Minibinder variants against a Christensenella HPt domain-containing protein

The target was an HPt (histidine phosphotransfer) domain-containing protein from Christensenella. Its binding site was a mostly helical surface with a hydrophobic patch bordered by polar and charged side chains.

Target sequence: MNREKLIAAGIDYDDGLKRMSGNEALYEKFLIKFLQDDNIHILGKSGQVDTDTVFRAVHTLKGVSATLGIKELAEACDVICKKIRAGETDYELNEVYRRYGNVAQAIEAEVK

Starting binder sequence: SKRKELLAELAKTFGATINALLSLGGNGKPLPKDEYLEKRKDVKLLAKEAKEQYKDEPEFVKEAKKEIKKLKELYKDASDDVKEIIDDVEDIFD

A model of the two together, with the target as the first chain:
């Protein structure tokens, strides 16, 4: 994968690589697996599931995103976590979807 | 001292990384056999490379063992697949 293109898309490649012990092949493999993340699909059904399920999905997505160096997505997830903890019921997931979509598109472009 | 604190923080980051990788594709639920075997291989490789990276830092290995114990407790009620991967990580650090 091209490091500069991933960084331009908001993936802090060096930070994520550091957490993978410097193994580029392993790091890039988990970036590809991130395209199949179940939590983003759970969030797509947020009106059909309870708030605890939404919280667990967004909290997990936050942790995975942070580990892979996808900081802006992790921050967007953190905002939702904080709103749910504060008892808010009208939080919006648009920024989470936007940032996931941008990152996913960039990863897909590098797989080809 | 300061170096010990840094190594403990790196071990916590290692533990958090393993936790995140275990949660990819559904936290704690069973995986299809092929996905399980692939995840098991990949997490083991990460653990082996982390131990090799810090082979001259016995304090990192000591602190990583503590983080692995925390993972075993966190996932004590998870599927056997997840617990087997954590056992593999523990074996690498023994």
């Amino acid at each position: 994968m091209n490091r500069e293109k991933l960084i331009a898309a908001g993936i802090d490649y060096d930070d994520g690589l550091k957490r993978m012990s410097g193994n580029e092949a392993l790091y890039e493999k988990f970036l590809i697996k991130f395209l199949q993340d179940d939590n983003i699909h759970i969030l797509g059904k947020s009106g059909q599931v309870d708030t605890d399920t939404v919280f667990r999905a967004v909290h997990t997505l936050k942790g995975v995103s942070a580990t892979l160096g996808i900081k802006e997505l992790a921050e967007a997830c953190d905002v939702i976590c904080k709103k749910i903890r504060a008892g808010e019921t009208d939080y919006e997931l648009n920024e989470v979807y936007r940032r996931y979509g941008n990152v996913a598109q960039a990863i897909e472009a590098e797989v080809k | 001292s300061k170096r010990k604190e840094l190594l403990a923080e790196l071990a916590k980051t290692f533990g958090a990384t393993i936790n995140a990788l275990l949660s990819l594709g559904g936290n704690g639920k069973p995986l299809p056999k092929d996905e399980y075997l692939e995840k098991r291989k990949d997490v083991k490789l990460l653990a082996k490379e982390a131990k090799e990276q810090y082979k001259d830092e016995p304090e990192f290995v000591k602190e990583a063992k503590k983080e692995i114990k925390k993972l075993k407790e966190l996932y004590k009620d998870a599927s056997d697949d997840v617990k087997e991967i954590i056992d593999d990580v523990e074996d690498i650090f023994d």

On the target, Met20, Leu26, Phe30, Phe34, Val64 and Leu68 made up the hydrophobic part of the site. Arg19, Lys29, Lys33, Thr60 and Thr67 also lay in helices, while Ser21, Asn23 and Asp37 lay in loops. The 94-residue minibinder met this surface with its first two helices. All structures and outcomes described here were computed, and none was measured in an experiment. Each step was made from the best design so far and compared with it.

Step 1. In p.Leu24Ser/p.Glu49Ser, serine replaced binder Leu24 in helix 1, which lay against target Phe30 and Phe34, and Glu49 in helix 2, which hydrogen-bonded to target Asn23. The result was a large predicted loss, and the starting design was retained. The variant could not be placed on the target with confidence. Removing a leucine from an aromatic surface was a plausible cause, although the two mutations were not separated.

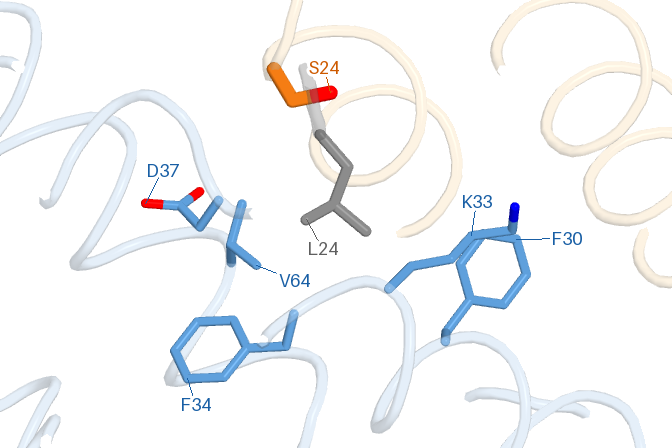
Binder p.Leu24Ser is overlaid on the earlier pose near target Phe30, Phe34 and Val64, with the old side chain gray, the new one orange and target residues blue. Only one of the repeated predictions is pictured each time, with dashes for its possible hydrogen bonds; the description keeps to bonds found in a majority of the models.

Step 2. The pair p.Leu21Phe/p.Asp42Trp put an aromatic ring on each interface helix. Binder Leu21 had touched target Met20 and Phe30, while Asp42 had rested against Leu26, Lys29 and Phe30 and formed a salt bridge with that lysine. By the model, this variant was much less likely to bind, and it was dropped. No reliable pose emerged. The rings may have crowded each other around Phe30, and tryptophan could not replace the charge pairing.

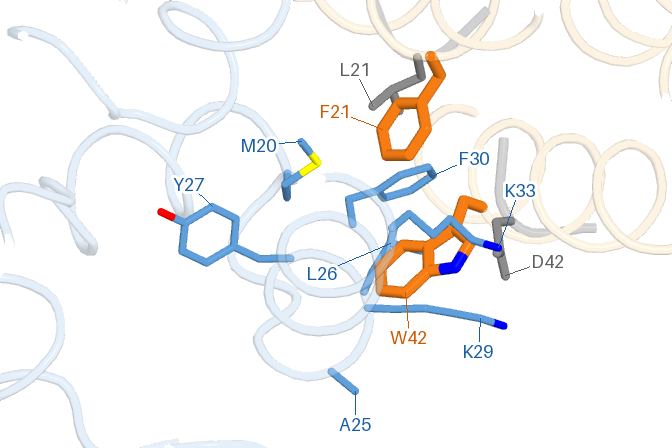
Binder p.Leu21Phe/p.Asp42Trp is overlaid on the earlier pose beside target Met20, Leu26, Lys29 and Phe30.

Step 3. The single mutation p.Glu49Leu replaced the helix 2 glutamate that hydrogen-bonded to target Asn23. Predicted binding was stronger, and this became the best design so far. Leu49 still lay against Asn23, without the hydrogen bond. An exposed hydrogen bond competes with water and often contributes little, so nonpolar contact from a good helix former may have been worth more here.

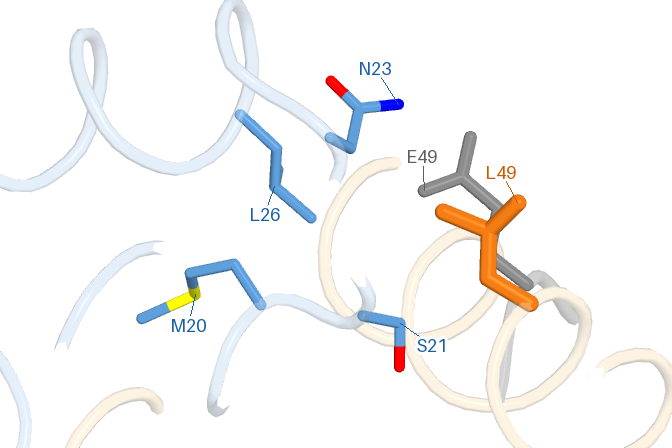
Binder p.Glu49Leu is shown with target Met20, Ser21, Asn23 and Leu26.

Step 4. With p.Leu21Met, a flexible, unbranched side chain replaced the helix 1 leucine that touched target Met20 and Phe30. Predicted binding was about the same, and the mutation was not adopted. The binder was modelled in a different pose, where Met21 had no consistent contact with the target. The tie therefore said little about how methionine fitted the original location.

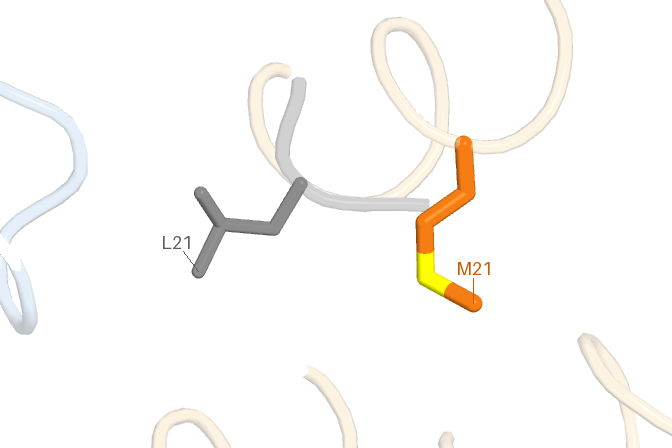
Binder p.Leu21Met is shown with the old binder overlaid on the new pose and no target residue near enough to draw.

Step 5. In p.Leu21Met/p.Ser23His, the same replacement of the leucine facing target Met20 and Phe30 was combined with one at binder Ser23, which only grazed Thr60 and Val64. The pair gave a predicted gain, and both mutations were carried forward with Leu49. Met21 reached target Leu26 as well as Met20 and Phe30, and His23 rested on Thr60. Elsewhere, binder Leu49 picked up target Ser21, while the binder lost the salt bridge from its Glu38 to Lys33 and the hydrogen bond from its Gln53 to Ser21. Comparison with step 4 suggested that histidine made the difference, perhaps by steadying a pose in which methionine could pack, though it was never tried alone.

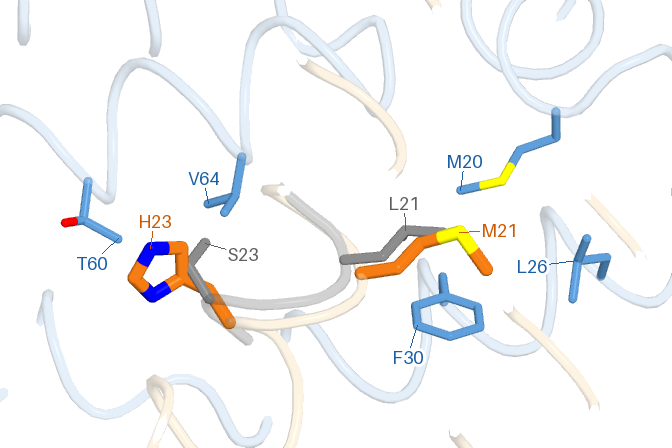
Binder p.Leu21Met/p.Ser23His is shown with target Met20, Leu26, Phe30, Thr60 and Val64.

Step 6. The mutations p.Thr13Tyr/p.Asp42Trp enlarged binder Thr13, which met target Arg19 from helix 1, and Asp42, the helix 2 partner of target Lys29. The variant was far inferior by the score and was set aside. Its position on the target was uncertain. Since Trp42 also featured in step 2, suspicion fell on exchanging a small acid for a bulky ring, but a contribution from Tyr13 could not be excluded.

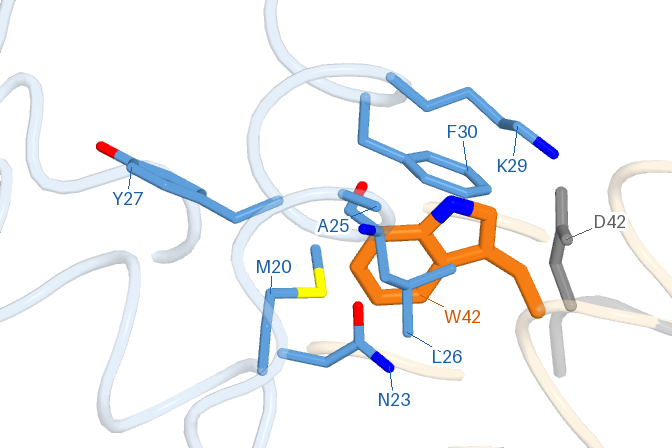
Binder p.Asp42Trp is overlaid on the earlier pose near target Leu26, Lys29 and Phe30.

Step 7. Both parts of p.Thr17Tyr/p.Leu24Trp lay in helix 1. Binder Thr17 had touched target Met20 and Thr67, and Leu24 by now sat among target Phe30, Lys33, Phe34, Asp37, Val64 and Leu68. Predicted binding was much weaker, so neither mutation was kept. The model found no dependable arrangement for the complex. This face of the helix probably fitted too closely to take both large rings.

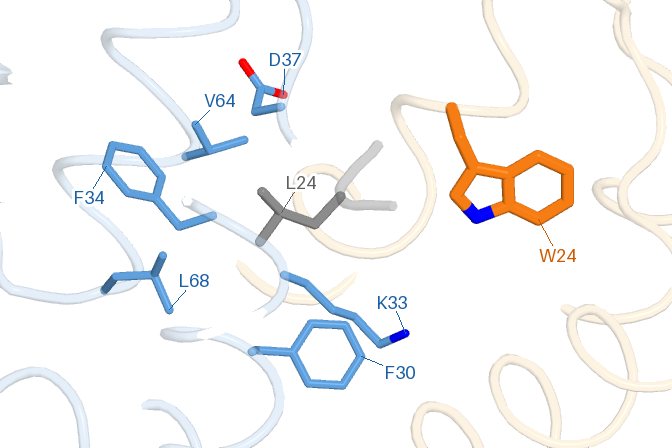
Binder p.Leu24Trp is overlaid on the earlier pose among target Phe30, Lys33, Phe34, Asp37, Val64 and Leu68.

Step 8. In a binder loop, p.Asn27Ala replaced an asparagine that hydrogen-bonded to target Asn39. The variant was about as likely to bind as before, by the model, and Asn27 stayed. Ala27 made no lasting contact with the target, which suggested that this peripheral hydrogen bond added little.

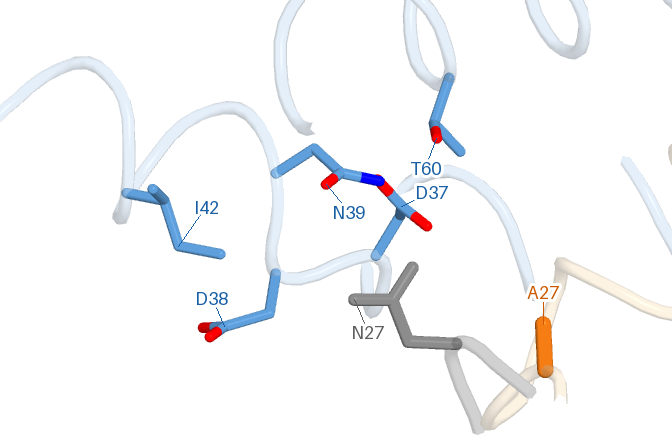
Binder p.Asn27Ala is shown with target Asp37, Asp38, Asn39, Ile42 and Thr60.

Step 9. The mutation p.Leu45Ser changed a helix 2 leucine that only brushed target Asn23. It was expected to hurt greatly and was discarded. Ser45 brushed the same residue, so the contacts did not explain the result. One possibility was that leucine supported the binder's own structure, since serine favors helices less and offers little hydrophobic packing.

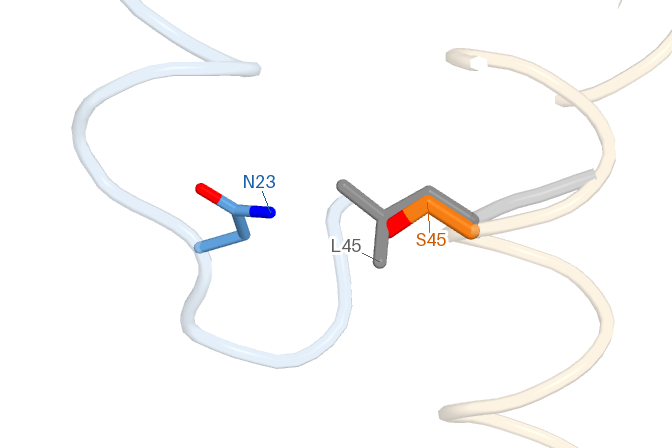
Binder p.Leu45Ser is shown beside target Asn23.

Step 10. With p.Leu24Met, another hydrophobic residue replaced the helix 1 leucine seated by target Phe30, Phe34 and their neighbors. Predicted binding was weaker, and Leu24 was retained. Met24 kept contact with target Phe30, Val64 and Leu68 but lost Lys33, Phe34 and Asp37, while binder Glu38 gained packing against target Lys29. Hydrophobicity alone was apparently insufficient, and the branched shape of leucine seemed to fill this pocket better.

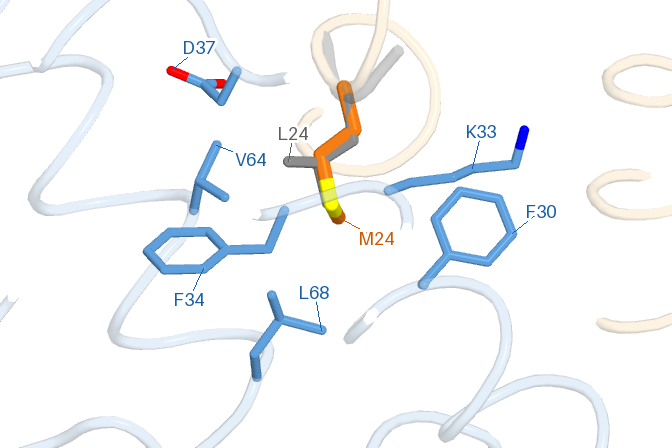
Binder p.Leu24Met is shown among target Phe30, Lys33, Phe34, Asp37, Val64 and Leu68.

Step 11. In helix 2, p.Leu46Asp substituted a short acid for the leucine lying against target Met20 and Leu26. A large predicted loss followed, and the best design so far was unchanged. No trustworthy pose was obtained. A carboxylate is costly to strip of water, and those nonpolar target side chains probably offered nothing in return.

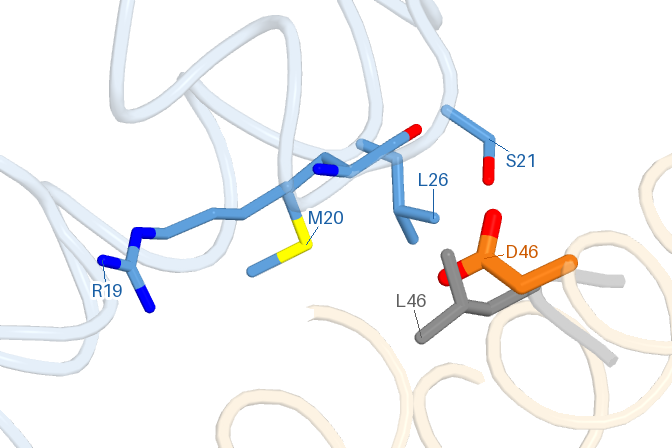
Binder p.Leu46Asp is overlaid on the earlier pose near target Arg19, Met20, Ser21 and Leu26.

Step 12. The mutation p.Leu49Tyr changed the helix 2 leucine that touched target loop residues Ser21 and Asn23. By the score it was far inferior, and Leu49 remained. Tyr49 touched the same residues, leaving no clear explanation in the contacts. Leucine had now outranked both glutamate and tyrosine, which suggested a preference for a medium-sized aliphatic side chain beside this loop.

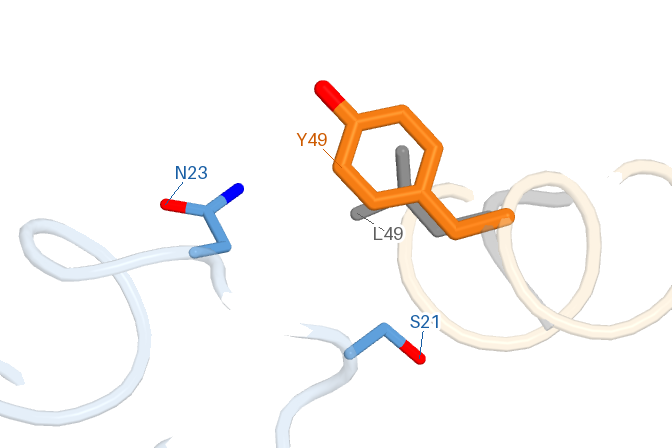
Binder p.Leu49Tyr is shown with target Ser21 and Asn23.

Step 13. The pair p.Thr13Gln/p.Tyr54Phe altered binder Thr13, next to target Arg19, and Tyr54, a helix 2 residue without a regular target contact. The model rated the variant much less likely to bind, and it was not kept. The binder took a different pose, with Gln13 hydrogen-bonded to target Asn23 and Phe54 against target Phe30 and Lys33. These contacts presumably came at the expense of the earlier packing, but neither mutation could be blamed individually.

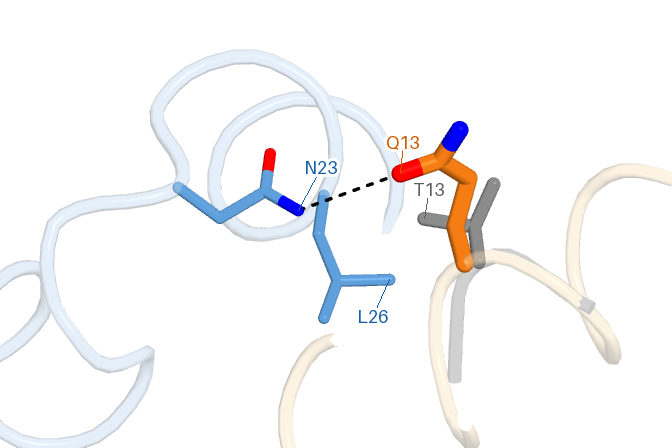
Binder p.Thr13Gln is shown near target Asn23 and Leu26, with the old binder overlaid on the new pose.

Step 14. In p.Thr17Trp/p.Ala20Ile, two small helix 1 residues grew larger. Binder Thr17 had contacted target Met20 and Thr67, and Ala20 had sat against Val64 and Thr67. Together the mutations were expected to hurt severely, and both were dropped. The complex could not be modelled with confidence. As in step 7, added bulk may have held the helix away from a surface that small side chains let it approach.

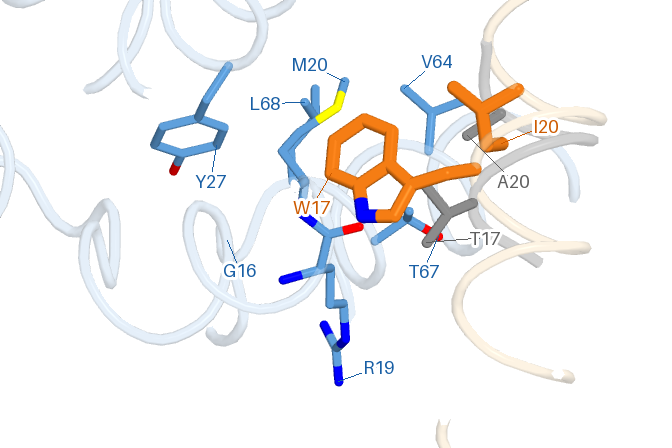
Binder p.Thr17Trp/p.Ala20Ile is shown with target Arg19, Met20, Val64, Thr67 and Leu68.

Step 15. The mutations p.Asp42Pro/p.Leu46Ala both fell in helix 2, where Asp42 paired with target Lys29 and Leu46 covered target Met20 and Leu26. Predicted binding was far weaker, and the original residues stayed. There was no convincing pose to inspect. Proline removed the charge and could have distorted the helix, while alanine offered much less nonpolar surface, so either might have been responsible.

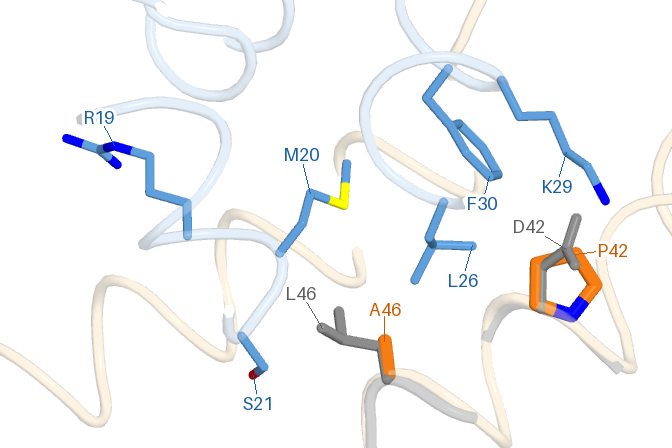
Binder p.Asp42Pro/p.Leu46Ala is overlaid on the earlier pose beside target Met20, Leu26, Lys29 and Phe30.

Step 16. With p.Gly25Asp/p.Leu46Glu, acids replaced binder Gly25 in helix 1, in marginal contact with target Lys33 and Gln36, and Leu46, which faced target Met20 and Leu26. The predicted loss was large, and the variant was set aside. Its placement remained unresolved. Step 11 made a charge at position 46 the likelier cause, although the effect of Asp25 alone was unknown.

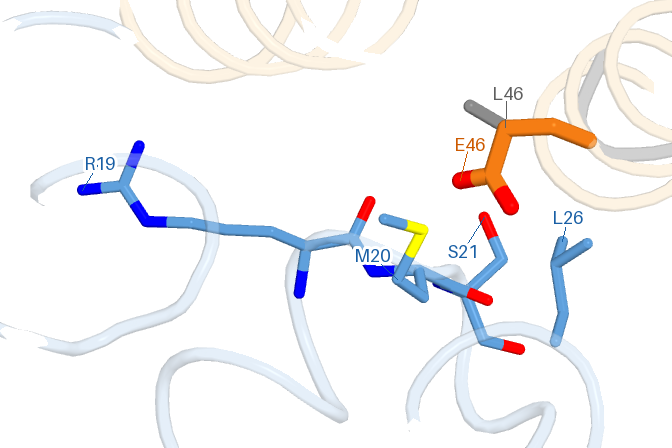
Binder p.Leu46Glu is overlaid on the earlier pose near target Arg19, Met20, Ser21 and Leu26.

Step 17. The pair p.Thr13Gln/p.Lys39Leu changed binder Thr13, which leaned on target Arg19, and Lys39 in helix 2, which had no persistent target contact. This variant was superior by the score, and both mutations were kept. Gln13 maintained the contact with Arg19, and Leu39 now lay against target Phe30. Leucine may have extended the hydrophobic interface while removing a positive charge near the target's lysines, but neither mutation was tested alone. The result also suggested that the loss in step 13 had depended on Phe54 or on that particular combination.

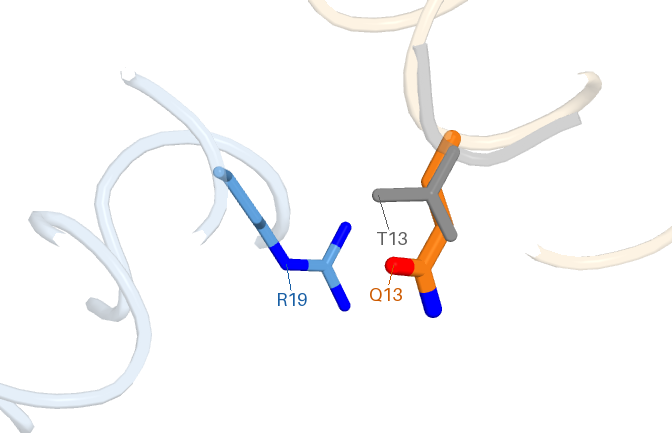
Binder p.Thr13Gln is shown beside target Arg19.

The best design overall was the one from step 17, which differed from the start by p.Thr13Gln/p.Leu21Met/p.Ser23His/p.Lys39Leu/p.Glu49Leu. By the model it was far more likely to bind than the starting design, and its interface was predicted with confidence.

Final binder sequence: SKRKELLAELAKQFGATINAMLHLGGNGKPLPKDEYLELRKDVKLLAKLAKEQYKDEPEFVKEAKKEIKKLKELYKDASDDVKEIIDDVEDIFD

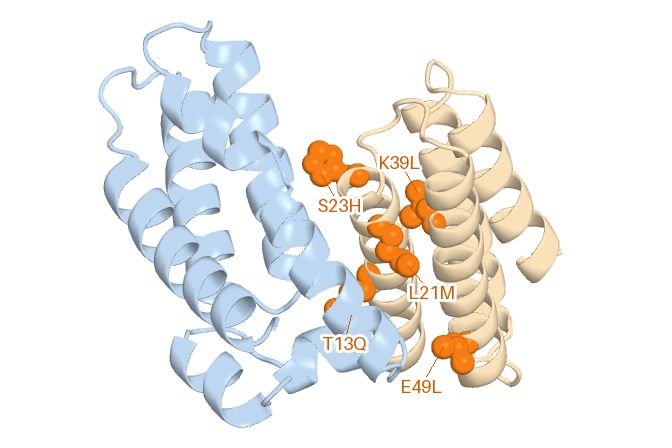
The whole final complex is shown with the target pale blue, the binder pale orange and the side chains that differ from the start as orange spheres.

Overall, the predictions favored a binder that covered target Met20, Leu26 and Phe30 with medium-sized hydrophobic side chains. Leucine was preferred at binder positions 24 and 46, and even methionine fell short at 24. Met21 was favored together with His23, which met target Thr60, and Leu39 together with Gln13, which met target Arg19. Binder Thr17 and Ala20 stayed small against target Thr67, while Glu38 and Asp42 supplied negative charge for target Lys29. Near the target loop containing Ser21 and Asn23, the predictions favored leucine at binder position 49, and also at 45 despite its slight contact.

The predictions argued against an acid at binder position 46, serine at 45 and tyrosine at 49. On the less direct evidence of paired mutations, they also disfavored bulky residues at 17 and 20, serine or tryptophan at 24, and tryptophan or proline at 42. Hydrogen bonds at the rim appeared dispensable, and closely fitting nonpolar contact seemed to count for more in predicted binding.